Side-chain substitutions in a minibinder against a SpoU-type methyltransferase

A phenylalanine on a helix of the target stood out in this binding site, with side chains from both of the binder's interface helices gathered around its ring. Nearby lay a second phenylalanine, a proline and loops bearing polar and charged residues. The target was a tRNA/rRNA methyltransferase SpoU type domain-containing protein, and the binder was an 85-residue minibinder.

Target sequence: MTNKATIGLTNPKSPSNVGAIMRASGCYQVNSVFYTGSRYGFASKFHTDTKNVSLNIPLSPAESLLDVVPEGASIVCVDLVEGAIPLPEFQHPENAFYIFGPEDGTIEQSVIDNAANVVYIPTIGCMNLAATVNVVLYDRLAKAKVSIASDDLIRTSRDTNNKVKVRS

Starting binder sequence: GKLEKKLEEIYNEDLGLLIEWLTLINGYYMRKLIDLYENGGSREEYEQALEDFKKITEQAKEMFREDLAEDYKKAIEEYEEEQNQ

The predicted pose of the binder on its target:
Amino acid sequence: MTNKATIGLTNPKSPSNVGAIMRASGCYQVNSVFYTGSRYGFASKFHTDTKNVSLNIPLSPAESLLDVVPEGASIVCVDLVEGAIPLPEFQHPENAFYIFGPEDGTIEQSVIDNAANVVYIPTIGCMNLAATVNVVLYDRLAKAKVSIASDDLIRTSRDTNNKVKVRS
Amino acid sequence: GKLEKKLEEIYNEDLGLLIEWLTLINGYYMRKLIDLYENGGSREEYEQALEDFKKITEQAKEMFREDLAEDYKKAIEEYEEEQNQ
């Protein structure tokens, strides 16, 4: 049994969005992130070093996202496409390759045609790319059969100086 | 109108992203020039870094212009399709 999530980013533009997606990927235990296009590749070498040393998720270029689909993964395209399934009604596959469109465009028809499912978030207008990825990953977590929620998770995940608690 | 507002939104978003790129490029090269000065970099190394900074900055602006033109084209095509339905 493989309960995996992998992310494919179509020609992303913003270094901030990719960075936020990588942080989310660590938080949701995404297996790896792929991207196409030259826009992020161009910008990536100018990043100052970030302090996300605990988040060692591979970020790799690809010529086509269809070439890097993990073994056994179902392709789930996330975009505002006619006929797509609204995210609240969607049941995430156990092994998913989520493909997202660029900030300033959409996923190509050829990629949509190869998707097992196409999903959208039913909001008014387009959401920011990194926000969209976070919503999809949280929806997957929230629908998962087993919860990791506990006070121990809170204590290991938050800033060690933060001692605030809900009082009862 | 509706098209004008859509194109304005596209411009503002693409410009914001260009500013993100330029901020990163500026910070990278500022640190590189300071390091060369403090660590005995030659005049030639300093001048090369400054030339690279200028080239990379212009490349980022060119990519922005190309992306914006493509985004405008897509938005205009979508608008025209809506008018023909």
């Amino acid at each position: 049994m493989t309960n995996k999530a992998t992310i494919g980013l179509t020609n992303p533009k913003s270094p901030s969005n990719v960075g936020a997606i990588m942080r989310a990927s660590g938080c949701y235990q995404v297996n790896s992130v792929f991207y196409t296009g030259s826009r992020y590749g161009f910008a990536s070498k100018f990043h100052t070093d970030t302090k996300n040393v605990s988040l060692n998720i591979p970020l790799s270029p690809a010529e086509s996202l269809l070439d890097v689909v993990p073994e056994g993964a179902s392709i789930v395209c996330v975009d505002l496409v006619e006929g797509a399934i609204p995210l609240p009604e969607f049941q995430h596959p156990e092994n998913a390759f989520y493909i997202f469109g660029p900030e300033d465009g959409t996923i190509e028809q050829s990629v949509i045609d190869n998707a097992a499912n196409v999903v959208y978030i039913p909001t008014i207008g387009c959401m920011n790319l990194a926000a969209t990825v976070n919503v999809v990953l949280y929806d997957r977590l929230a629908k998962a059969k087993v919860s990791i929620a506990s006070d121990d998770l809170i204590r290991t995940s938050r800033d060690t100086n933060n001692k605030v608690k809900v009082r009862s | 109108g509706k098209l004008e507002k859509k194109l304005e939104e596209i411009y503002n978003e693409d410009l914001g992203l260009l500013i993100e790129w330029l901020t990163l490029i500026n910070g990278y090269y500022m640190r590189k020039l300071i390091d060369l000065y403090e660590n005995g970099g030659s005049r030639e190394e300093y001048e090369q870094a400054l030339e690279d900074f200028k080239k990379i900055t212009e490349q980022a602006k060119e990519m922005f212009r190309e992306d914006l033109a493509e985004d405008y084209k897509k938005a205009i095509e979508e608008y025209e399709e809506e008018q023909n339905q």

All structures were generated by modelling, and the effects on binding were predicted from them rather than measured. Each mutant carried one substitution and was compared with the current lead, the best design up to that point.

Mutant 1. I56N, in helix 2 of the binder, was computed to be favorable. The isoleucine had rested against target F42 and F46, whereas the asparagine touched only F46. Trading a hydrophobic side chain for an amide beside aromatic rings would not usually be expected to help, and the contacts did not explain the gain. This mutant became the current lead.

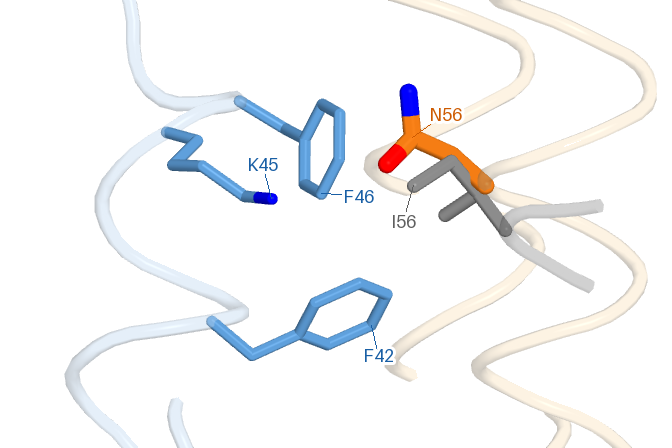
The binder's I56N substitution, with the old side chain in gray, the new one in orange and target F42, K45 and F46 in blue. Dashes in these pictures mark polar contacts in a single prediction; some don't hold up in repeat predictions, and the text doesn't count them.

Mutant 2. L24I, in helix 1, was expected to reduce affinity. The leucine had packed against target P15, but the isoleucine could not be placed with confidence. Although the two are the same size, isoleucine branches closer to the backbone, so a poorer fit was a possible but uncertain explanation. L24 was retained.

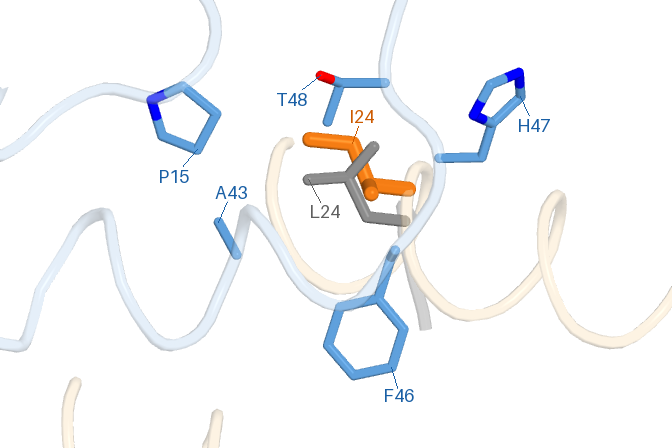
Binder L24I beside target P15, F46 and H47.

Mutant 3. The helix 2 substitution M63F was computed to be unfavorable. Both side chains lay against target F42, and the mutant added contacts from binder W21 to target R39 and from binder N56 to target F42. Those additions did not account for the result, though flexible methionine may have suited the space better than a rigid ring. The current lead kept M63.

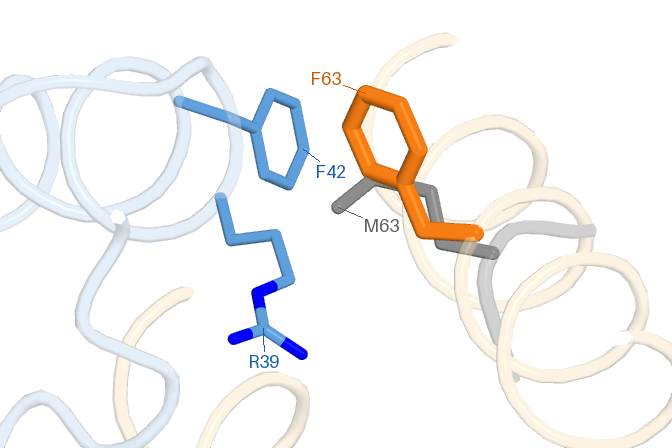
Binder M63F with target R39 and F42.

Mutant 4. E13R, in helix 1, was expected to enhance affinity greatly. The glutamate had made no lasting contact with the target, while the arginine lay against target D104. The charge reversal probably helped by putting a positive group beside the target's acidic E103 and D104. Elsewhere, binder L17 gained contact with target E103, and binder E20 shifted its packing from target P15 to S14. The gain came even though binder D14 lost its salt bridge to target K13 and now sat near the like charge of D104. E13R joined I56N in the current lead.

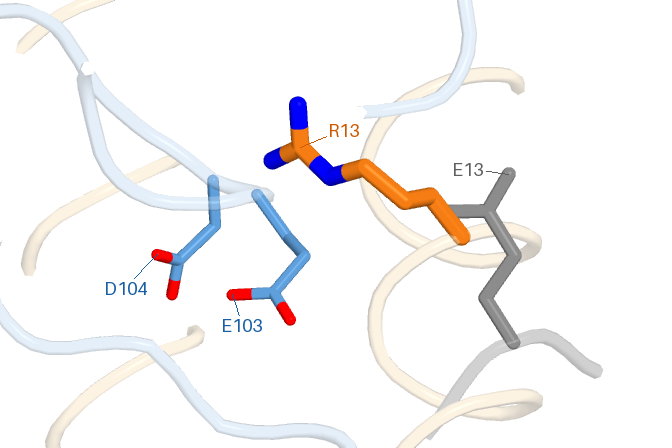
Binder E13R next to target E103 and D104.

Mutant 5. D14E, in helix 1, left predicted affinity about the same. The longer glutamate formed a salt bridge with target K13 and touched target D104, but like the aspartate it remained close to that residue's negative charge. Attraction and repulsion may have roughly cancelled. The substitution was not carried forward.

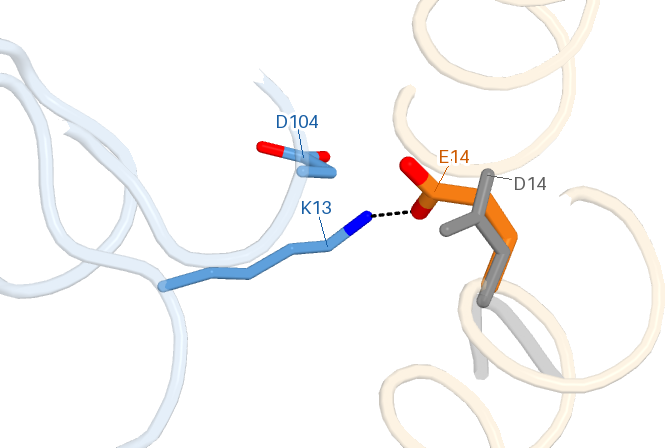
Binder D14E with target K13 and D104.

Mutant 6. In helix 2, D71N was computed to be favorable. The aspartate had pressed against target D104, bringing two negative charges together, whereas the asparagine formed a hydrogen bond with it. An amide keeps nearly the shape of the acid but is neutral and can donate hydrogen bonds, so it probably turned a repulsion into an attraction. D71N was added to the current lead.

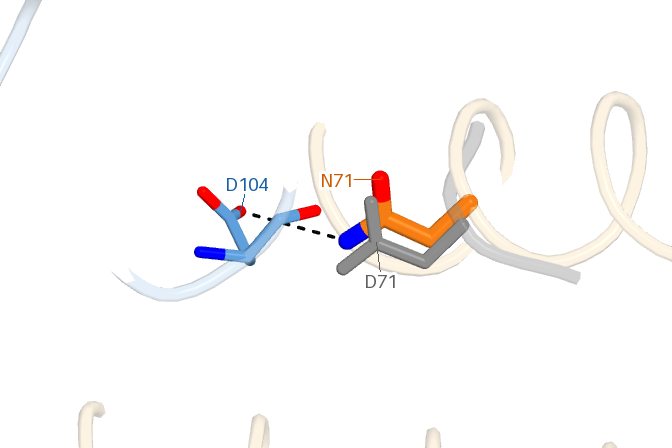
Binder D71N beside target D104.

Mutant 7. Q59K, in helix 2, was computed to be roughly neutral. Glutamine and lysine both leaned on target F42. The methylene groups common to both may have supplied that contact, leaving the charge at the tip unimportant. Q59 stayed.

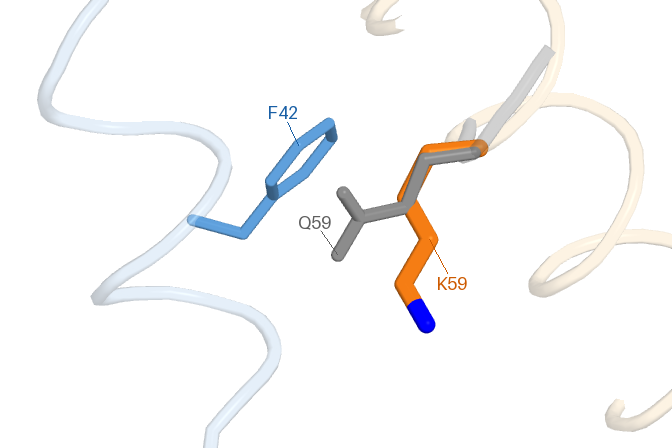
Binder Q59K alongside target F42.

Mutant 8. With R31L, in helix 1, affinity was expected to be essentially unchanged. The arginine had only grazed target T48, and the leucine found no consistent partner. There was apparently little to lose at this edge of the site, and the current lead remained as it was.

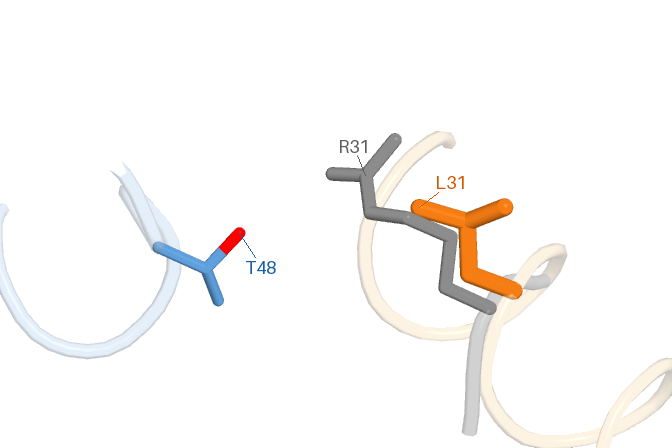
Binder R31L near target T48.

Mutant 9. I25F, in helix 1, was computed to be strongly unfavorable. Like the isoleucine, the phenylalanine contacted target F42 and F46, but binder A60 lost its contact with F42. The larger ring may have crowded an already filled space and held F42 away from helix 2. I25 was kept.

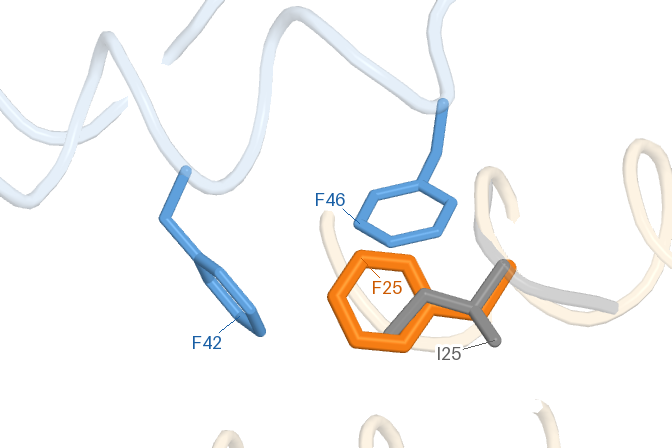
Binder I25F with target F42 and F46.

Mutant 10. The helix 1 substitution E20S was expected to reduce affinity. The glutamate had lain against target S14 and formed hydrogen bonds with S14, S16 and the backbone of S16. Serine held none of these contacts, presumably because it was too short to reach. The mutant was set aside.

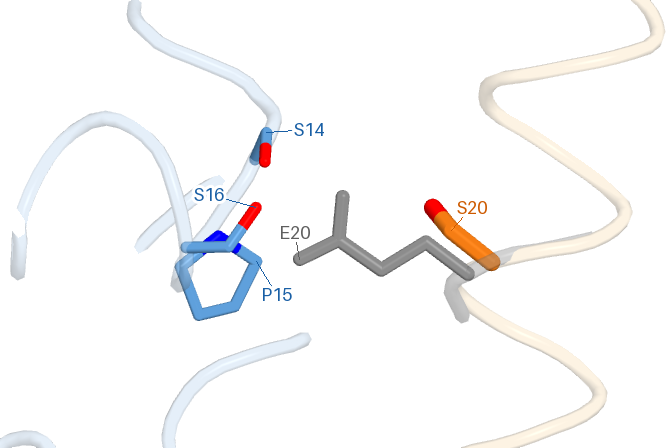
Binder E20S beside target S14, P15 and S16.

Mutant 11. R13Y, in helix 1, was expected to reduce affinity sharply. The arginine's contact with target D104 gave way to a tyrosine contact with target E103. Tyrosine thus still reached the acidic loop but brought no positive charge, suggesting that charge mattered more here than contact alone. The current lead retained R13.

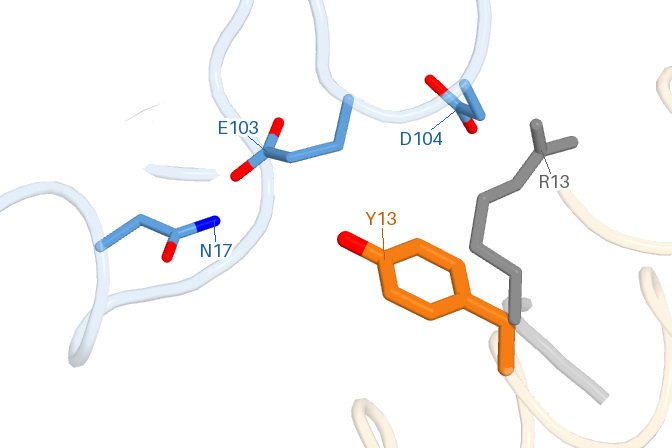
Binder R13Y with target N17, E103 and D104.

Mutant 12. E20I, in helix 1, was computed to be unfavorable. Isoleucine merely brushed target S14, and its hydrocarbon side chain could not replace the glutamate's hydrogen bonds to S14 and S16. Binder R13 gained a hydrogen bond to the backbone of target D104, and binder D14 and L17 also came into contact with D104, but these apparently did not compensate. The substitution was dropped.

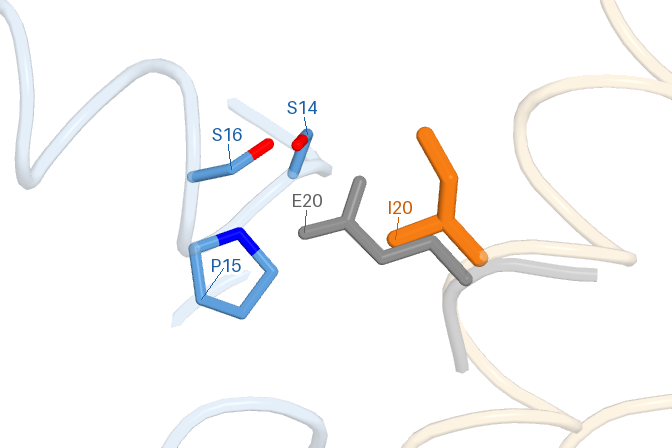
Binder E20I near target S14, P15 and S16.

Mutant 13. In helix 1, D14H was expected to reduce affinity. Histidine removed the like charge near target D104 but made no stable contact of its own. Binder R13 lost its packing against D104, the hydrogen bond from binder N71 moved from the D104 side chain to its backbone, and binder F64 settled against target K13. Disturbing R13 and N71 may have cost more than relieving the repulsion gained. D14 stayed in place.

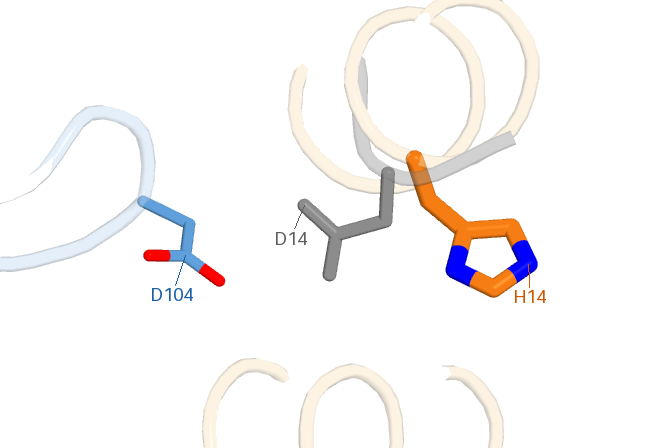
Binder D14H next to target D104.

Mutant 14. D67P, in helix 2, was computed to be highly unfavorable. The aspartate, although close to the negative charge of target D104, had formed salt bridges with target K13 and R39. Proline only skimmed R39 and D104, and binder N71 lost its hydrogen bond to D104. Because proline also lacks the backbone NH that a helix uses, both lost charge pairing and a distorted helix could have contributed. D67 was retained.

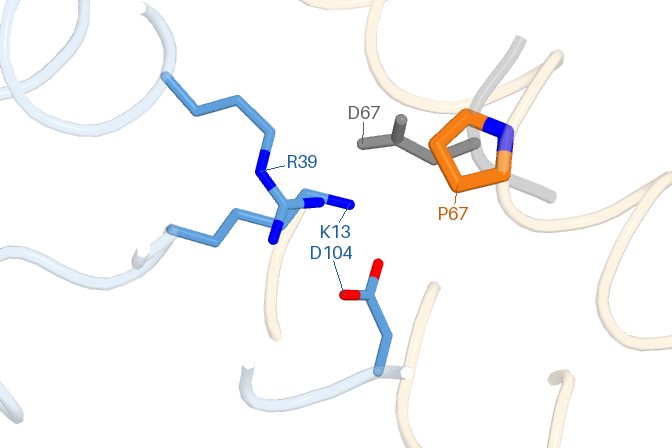
Binder D67P with target K13, R39 and D104.

Mutant 15. F64Y, in helix 2, made no appreciable difference to predicted affinity. Either ring had only glancing contact with target K13, and the added hydroxyl found no hydrogen-bond partner on the target. The current lead kept F64.

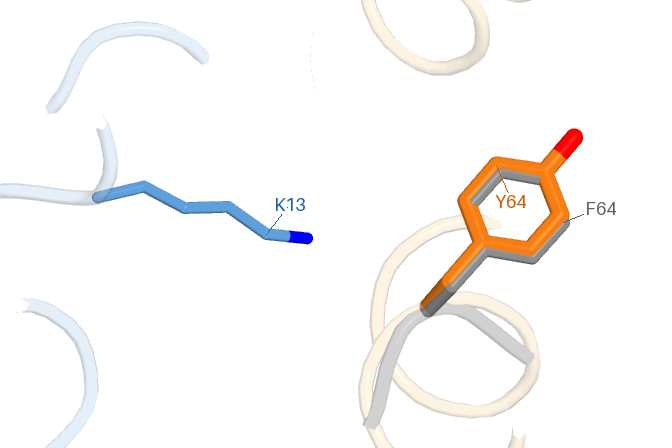
Binder F64Y beside target K13.

Mutant 16. The substitution E20D, in helix 1, was computed to be unfavorable. Aspartate preserved the charge but scarcely reached target S14 and S16, and the hydrogen bonds disappeared. Together with the serine and isoleucine mutants, this suggested that the position needed both a hydrogen-bond acceptor and the full length of glutamate. E20 remained.

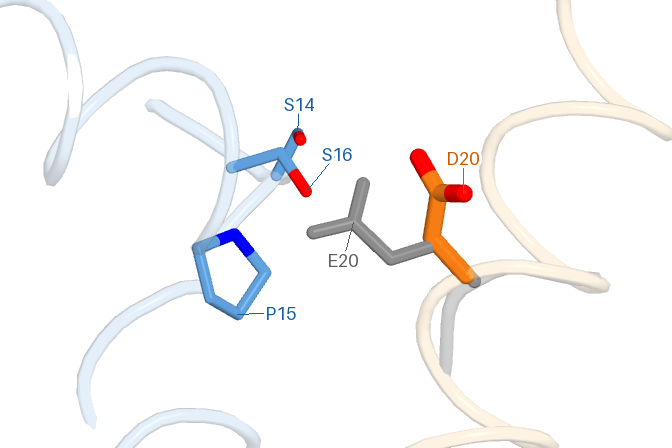
Binder E20D with target S14, P15 and S16.

Mutant 17. R13K, in helix 1, was expected to leave affinity much as it was. Lysine kept the contact with target D104 and added a hydrogen bond to the backbone of target E103. Binder D14 and L17 also gained contact with D104, and binder D67 with target R39, without a net benefit. The tie supported the inference that positive charge was what counted at this position. The arginine was kept.

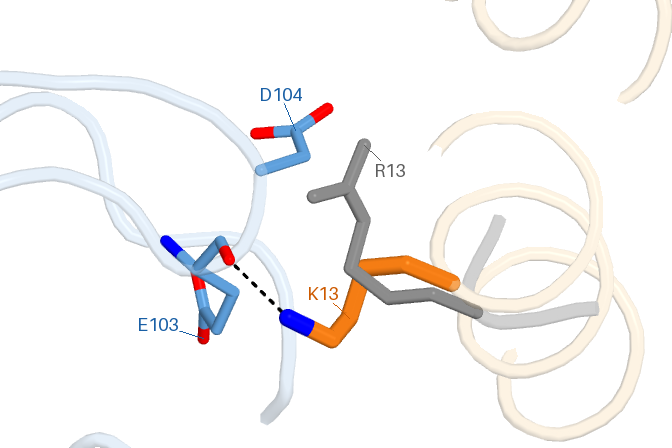
Binder R13K alongside target E103 and D104.

Mutant 18. R31N, in helix 1, was computed to be about neutral. The arginine's faint contact with target T48 vanished, and the asparagine, like leucine before it, made no persistent replacement. This position seemed to contribute little to the interface, and the substitution was not adopted.

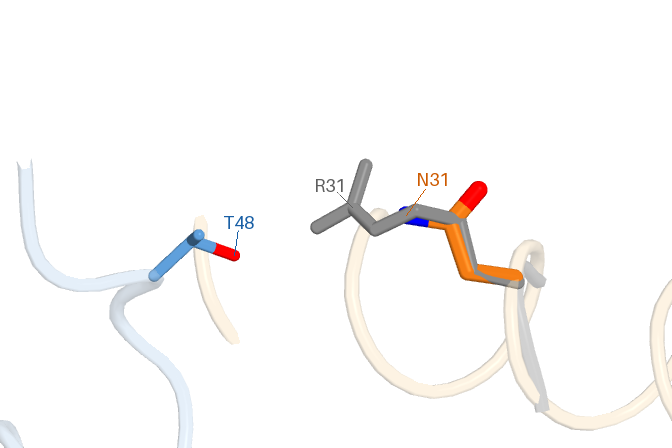
Binder R31N near target T48.

The best design overall was mutant 6, which combined I56N, E13R and D71N. It was expected to bind far better than the starting design, and its interface was modelled with confidence.

Final binder sequence: GKLEKKLEEIYNRDLGLLIEWLTLINGYYMRKLIDLYENGGSREEYEQALEDFKKNTEQAKEMFREDLAENYKKAIEEYEEEQNQ

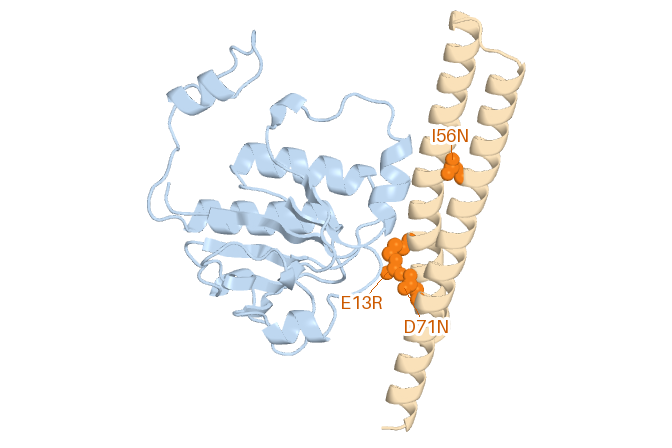
The whole final complex, with the target in pale blue, the binder in pale orange and the side chains changed by E13R, I56N and D71N as orange spheres.

Over the target's hydrophobic patch of P15, F42 and F46, the predictions favored closely fitted nonpolar side chains. Binder W21, L24, I25, Y28, Y29, A60 and M63 covered this patch, although W21, Y28, Y29 and A60 were never varied. Leucine was preferred to isoleucine at 24, and phenylalanine fared worse at 63 and much worse at 25. Position 56 was the unexplained exception, preferring asparagine to isoleucine. Binder positions 31, 59 and 64 were indifferent to the substitutions tried.

Around that patch, the predictions favored matched charges and hydrogen bonds. The target's acidic E103 and D104 were best met by arginine or lysine at binder position 13 and a neutral amide at 71. Glutamate at binder 20 reached target S14 and S16, aspartate at binder 67 paired with target K13 and R39, and either acid served at binder 14, where histidine did worse. The computed results argued against an acid at 13 or 71, tyrosine at 13, a shorter or nonpolar side chain at 20, proline at 67 and extra aromatic bulk against target F42.